Student: The target is diaminopimelate epimerase from Bacillaceae: MPQILFKVQQVNRLENHHIPDTYEATVEVEIINRESGELMKQGTLPVQFNEHGSFPSISHIQQFVSDKKMQTKLLFDIRRYVRKLRPYLQPDEQ

The starting nanobody, numbered sequentially, is: EVQLVESGGGLVQTGDSLRLSCAASGSISNILVMAWFRQAPGKQRELVARVIGDDNIGYADFAKVRFTISRDTAKQTVYLQMSSLRPEDTAVYYCAVVTDDGEYWGQGTQVTVSS

Predicted structure:
Amino acid sequence: MPQILFKVQQVNRLENHHIPDTYEATVEVEIINRESGELMKQGTLPVQFNEHGSFPSISHIQQFVSDKKMQTKLLFDIRRYVRKLRPYLQPDEQ
Amino acid sequence: EVQLVESGGGLVQTGDSLRLSCAASGSISNILVMAWFRQAPGKQRELVARVIGDDNIGYADFAKVRFTISRDTAKQTVYLQMSSLRPEDTAVYYCAVVTDDGEYWGQGTQVTVSS
């Protein structure tokens, strides 16, 4: 399996979201060949989060990679990544 | 497993500076966050500053002007430079590290600022 690297680029508060205090992380995603270290794919994916959890966008993931096993791996990995970072991702206004 | 060792705390006077260090060691996988928290007597533990990855720095409002967080990736060490210290900065300061496999905390280092 390729290596997947994540980097949060920004966090925006979602005004008018039906669940209050919901945010959206813009996460840079890099897919790296493990043997060569070559960058295979790069892009950004949105992940919403709040006190209840983290919620990746399945449609954006499907647009980003076509392989179903990679879509599943990316979904779980990015959700876990944002979940772990949640206490640290709040804007200054928290 | 990750072990965290804080150092640099102590008793200082109002207006003094201190530099806290936290070195991470052990079986260290991908470090996602390095952070400083503090807890004053009778208060909840609060975030002071954190680094996400290598360069995504954030501060609590009270720390924005007077404190600086930095990370030495080669040494897997995070620092907190505290300037213009005030009695209200008196607390136990804790280092926290988040990795792919867990969240780890140091034992804390006491900072006491006298008037």

Tutor: Every structure, and every gain, loss or tie, is a computational estimate rather than a measurement.

Student: The first trial makes N30R in the nanobody's CDR1, N56L in CDR2 and G102D in CDR3. N30 has no steady contact, N56 grazes target V8, and G102 grazes target K84. Would these mutations tighten or loosen the grip?

Tutor: Neither, by prediction. R30 and L56 settle against target L5 and V8, but binder I52 loses target L85, so the changes may cancel. The starting design remains our template, the best so far.

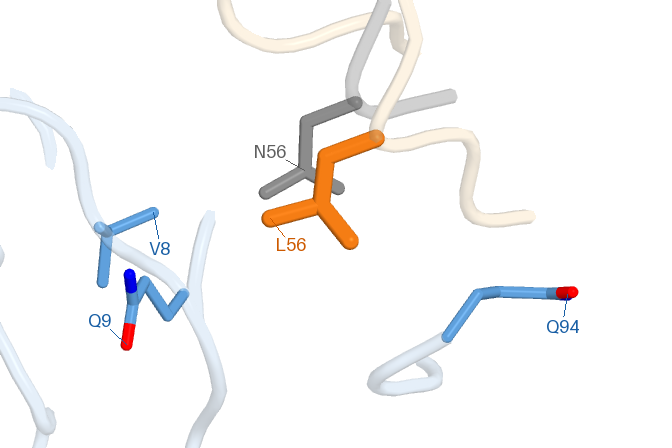
N56L near target V8, Q9 and Q94, with the old side chain gray, the new one orange and target residues blue. These views use one predicted model apiece and draw its polar contacts as dashes; the description keeps to bonds found in a majority of the models.

Student: Next come L32K, I52L and D101T. L32 rests on target Y81 and K84, I52 on L85 and Y88, and D101 brushes K84. Claim: this variant beats the template. Agree or disagree?

Tutor: Disagree; it is predicted to bind far worse, with no reliable pose. A lysine beside target K84 could be repelled, though any of the mutations may be responsible.

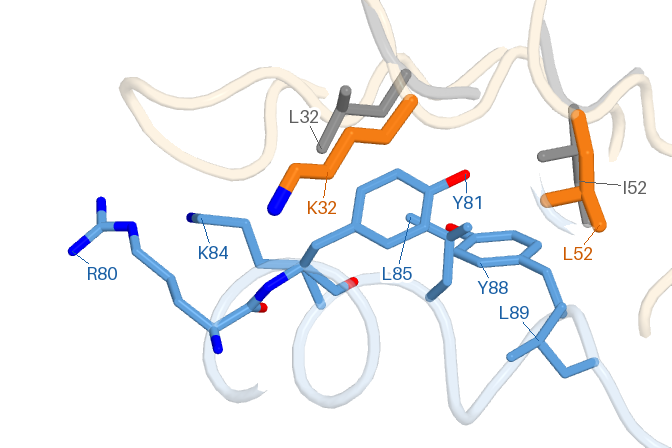
I52L and L32K laid onto the template's pose, near target Y81, K84, L85 and Y88.

Student: Can N56L, D100W and G102D out-bind the template? Positions 56 and 102 skim target V8 and K84, while D100, in CDR3, has a backbone hydrogen bond to K84.

Tutor: Yes, the variant is predicted to, and it becomes the template. W100 lies against target F6, D77, R80 and Y81, with a backbone hydrogen bond to R80, and binder Y59 gains one to target Q90. L56 and D102 contact little, so the broad tryptophan ring is a plausible but unproven contributor.

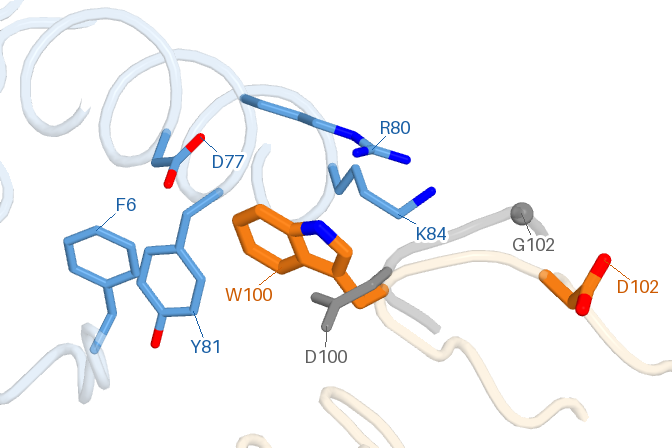
D100W and G102D with target F6, D77, R80, Y81 and K84.

Student: Are I52Y, G58P and E103W likely to hurt? I52 now touches target V8, L85 and Y88; G58 grazes Q90, and E103 grazes Y88.

Tutor: Yes, predicted binding drops sharply, and no placement is convincing. Tyrosine may crowd that hydrophobic patch, or proline may strain the backbone.

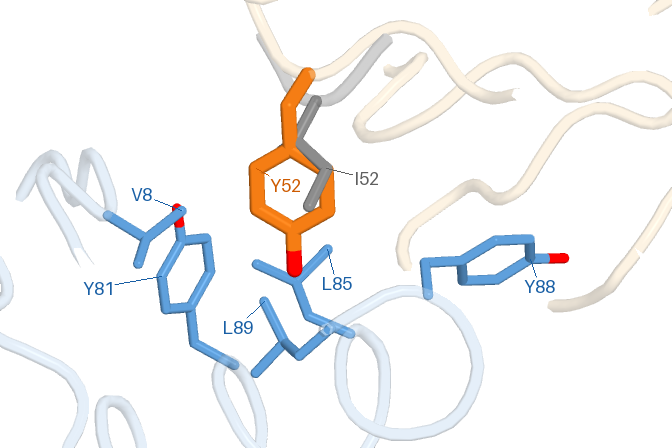
I52Y laid onto the template's pose, near target V8, L85 and Y88.

Student: Would R50P, I52F and L56E, all in CDR2, tighten or loosen the grip? R50 leans on target Y88 and hydrogen-bonds to its backbone, I52 meets V8, L85 and Y88, and L56 brushes V8.

Tutor: Loosen it greatly, the prediction says, leaving no trustworthy pose. Proline cannot donate arginine's hydrogen bond, but the other mutations could also matter.

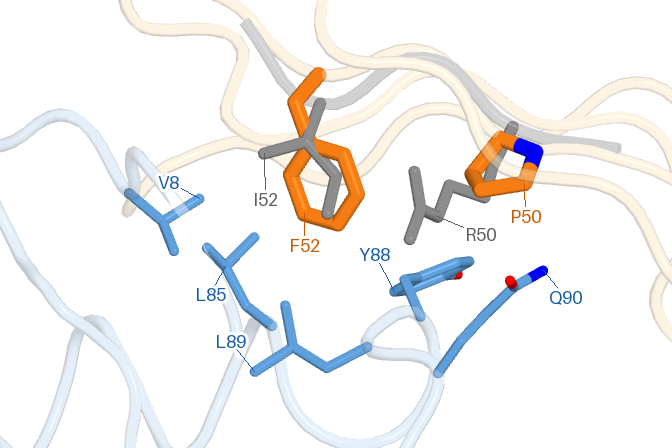
I52F and R50P laid onto the template's pose, near target L85, Y88 and L89.

Student: V33, in CDR1, sits against target Y88. Claim: V33Y alone makes a better binder. Agree?

Tutor: Disagree; modelled binding is far worse and the pose uncertain. The spot probably suits a compact hydrophobic side chain and lacks room for a ring.

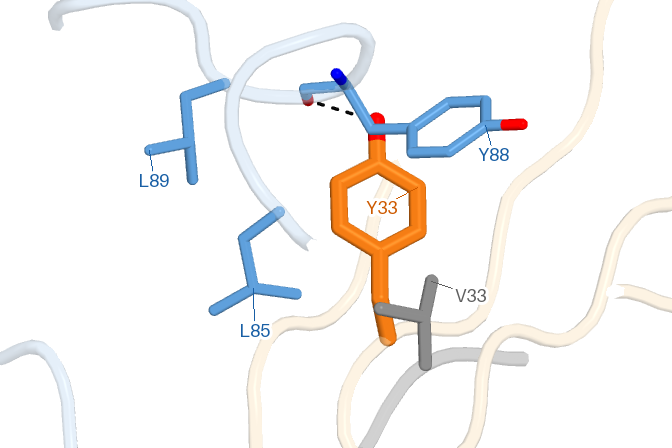
V33Y with target L85, Y88 and L89.

Student: Can D55H, Y59L and V98L out-bind the template? D55 grazes target K7, Y59 makes its backbone bond to Q90, and V98 touches Y88.

Tutor: No, they are predicted to tie, so the template stays. H55 contacts target K7 and hydrogen-bonds to V8's backbone, L98 reaches K84 as well as Y88, and binder R50 gains a salt bridge to target E93. L59 keeps the Q90 bond, which evidently needs no tyrosine. The extra contacts leave the tie unexplained.

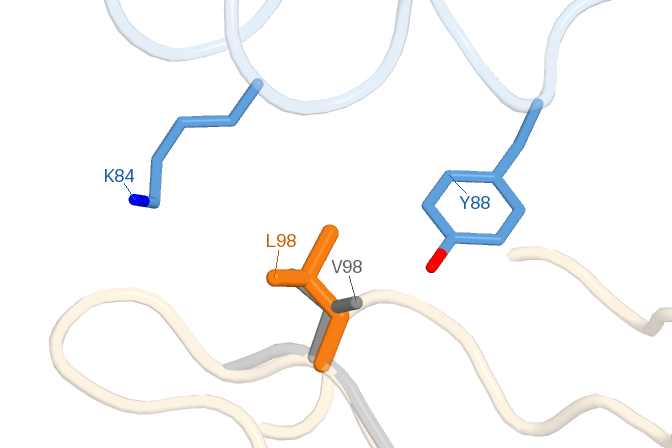
V98L with target K84 and Y88.

Student: Would I52Y, D55G and Y59E hurt? I52 contacts target V8, L85 and Y88, D55 skims K7, and Y59 bonds to Q90.

Tutor: Yes, severely, by prediction; no dependable pose emerges. An aromatic ring at 52 again accompanies a collapse, which suggests crowding, though it never appears alone.

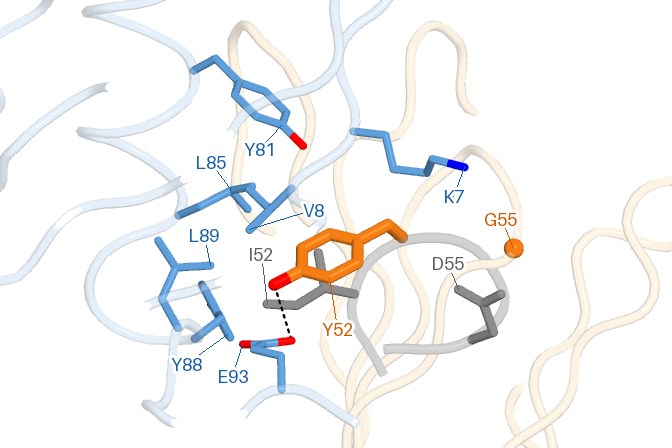
I52Y and D55G with target K7, V8, L85 and Y88.

Student: Would G58N, W100F and E103Q tighten or loosen the grip? W100 covers target F6, D77, R80 and Y81, while G58 and E103 lightly touch Q90 and Y88.

Tutor: Loosen it a lot, with the computed pose left in doubt. Phenylalanine may cover too little, but losing glycine's flexibility or glutamate's charge could also be the cause.

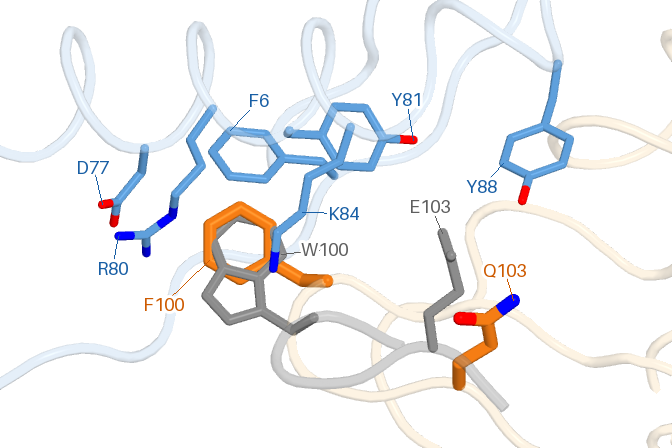
W100F and E103Q with target F6, R80, Y81 and Y88.

Student: Claim: R50M, replacing the arginine that rests on target Y88 and bonds to its backbone, improves binding. Agree?

Tutor: Disagree; it is expected to bind far worse, without a credible pose. Methionine is long but, like proline, lacks the charged, hydrogen-bonding tip, so that tip probably matters.

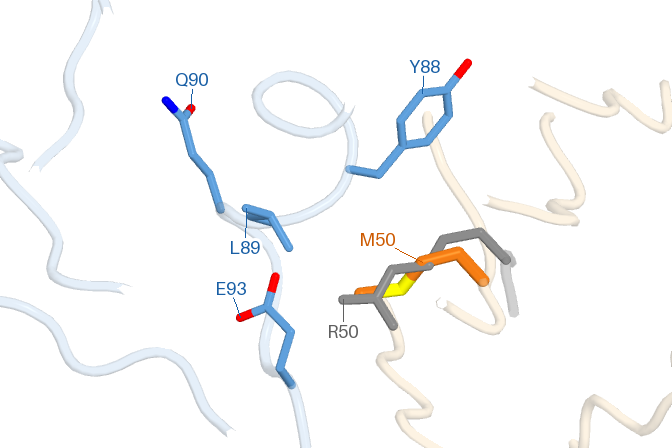
R50M with target Y88, L89, Q90 and E93.

Student: Can W100D out-bind the template? It restores aspartate where tryptophan meets target F6, D77, R80 and Y81.

Tutor: No, it falls short in the prediction. D100 keeps the backbone bond to R80 but none of the packing, and binder Y59 loses target Q90. This isolates tryptophan's benefit, which likely comes from burying that surface.

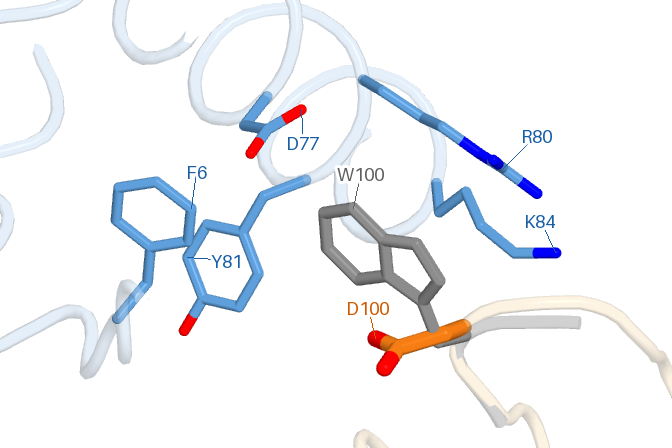
W100D with target F6, D77, R80 and Y81.

Student: Are L32I, A96R and T99G likely to hurt? L32 touches target Y81 and K84. In CDR3, A96 has no steady partner and T99 grazes K84.

Tutor: No, they are predicted to help, and this becomes the template. I32 adds target L85, R96 hydrogen-bonds to Y88, and G99 makes a backbone bond to K84, with which binder E103 now forms a salt bridge. Arginine's reach and glycine's flexibility may both help, but this trial cannot divide the credit.

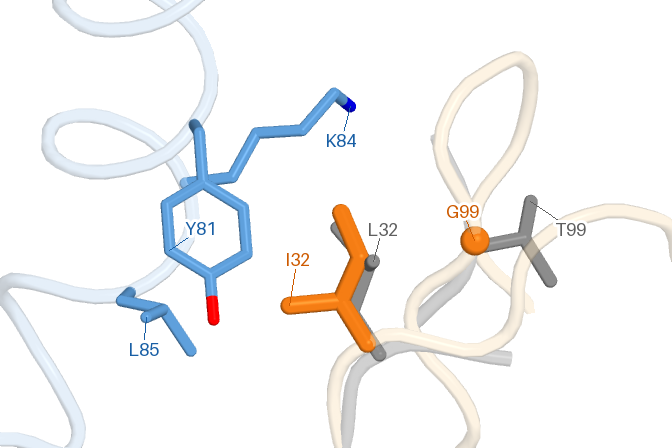
L32I and T99G with target Y81, K84 and L85.

Student: Would V33N, at the valine against target Y88, tighten or loosen the grip?

Tutor: Loosen it drastically, by prediction, with no settled pose. Asparagine is close in size but polar. Together with V33Y, this suggests the position needs to be both small and hydrophobic.

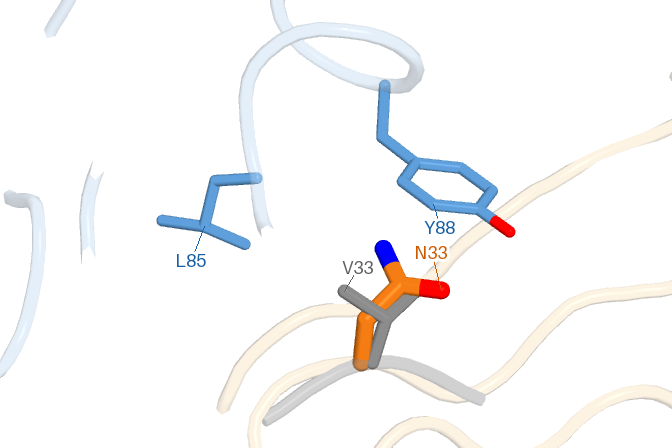
V33N laid onto the template's pose, near target L85 and Y88.

Student: I32 contacts target Y81, K84 and L85, I52 contacts L85 and Y88, and G99 bonds to K84. Claim: I32L, I52V and G99Q improve on the template. Agree?

Tutor: Disagree; predicted binding is worse. L32 keeps only target L85, V52 trades L85 for L89, and Q99 loses the backbone bond. Binder D101 gains a salt bridge to target R80, but binder L47 and W100 lose target Y88 and D77. The nanobody may sit less snugly, though no single mutation can be blamed.

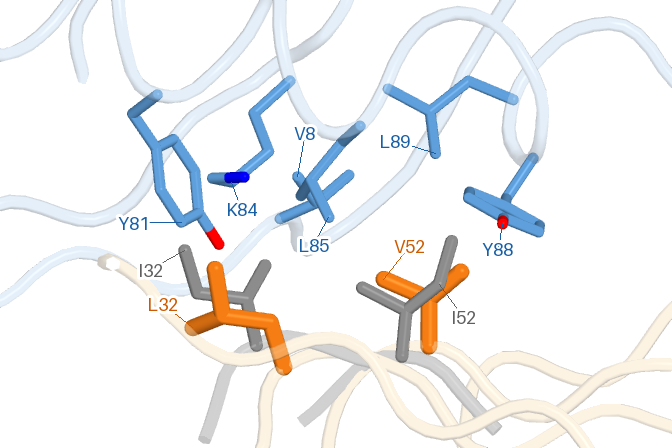
I52V and I32L with target Y81, L85, Y88 and L89.

Student: Can V33N, I57D and G58P out-bind the template? V33 touches target Y88; I57 and G58 have no steady contact.

Tutor: No, they are predicted to fall far short, with an unresolved pose. V33N does that alone, so we learn little about the others.

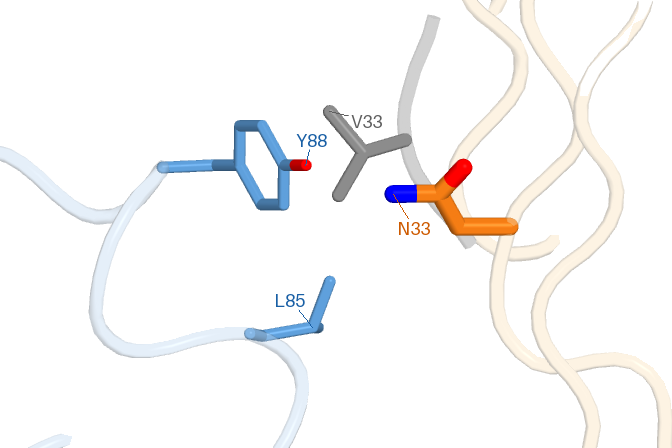
V33N with target L85 and Y88.

Student: Is I32L by itself likely to hurt? I32 rests on target Y81, K84 and L85.

Tutor: No, it is predicted to help, and it is kept. L32 touches Y81 and K84 but gives up L85, so the contacts don't explain the gain; leucine's shape may simply fit better. The earlier improvement therefore probably comes from A96R, T99G or both.

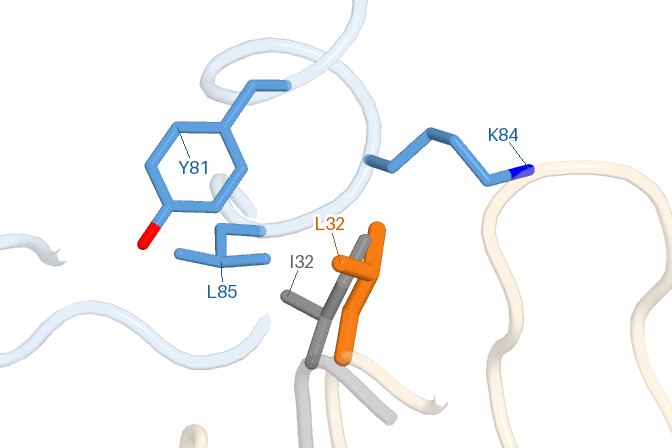
I32L with target Y81, K84 and L85.

Student: Which design is best overall?

Tutor: This last one, carrying N56L, A96R, T99G, D100W and G102D. It has a confidently modelled interface and is predicted to bind far better than the start: EVQLVESGGGLVQTGDSLRLSCAASGSISNILVMAWFRQAPGKQRELVARVIGDDLIGYADFAKVRFTISRDTAKQTVYLQMSSLRPEDTAVYYCRVVGWDDEYWGQGTQVTVSS

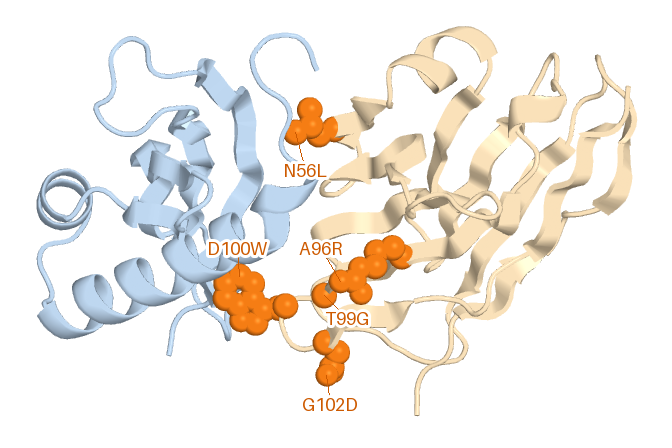
The final complex, target pale blue and binder pale orange, with side chains that differ from the start as orange spheres.

Student: What does this target want from a binder?

Tutor: The predictions favor enclosing target Y88, on its helix, with the binder's hydrophobic V33, F37, L47, I52 and V98, while R50 and R96 supply hydrogen bonds. They favor tryptophan at 100 across target F6, D77, R80 and Y81, and leucine at 32 against Y81 and K84. Binder G99's backbone and E103's negative charge engage target K84, and Y59's backbone holds target Q90.

They disfavor bulky or polar residues at 33, losing the arginine at 50, and aspartate at 100. Replacing I52 also looks risky, although that evidence comes only from combined mutations.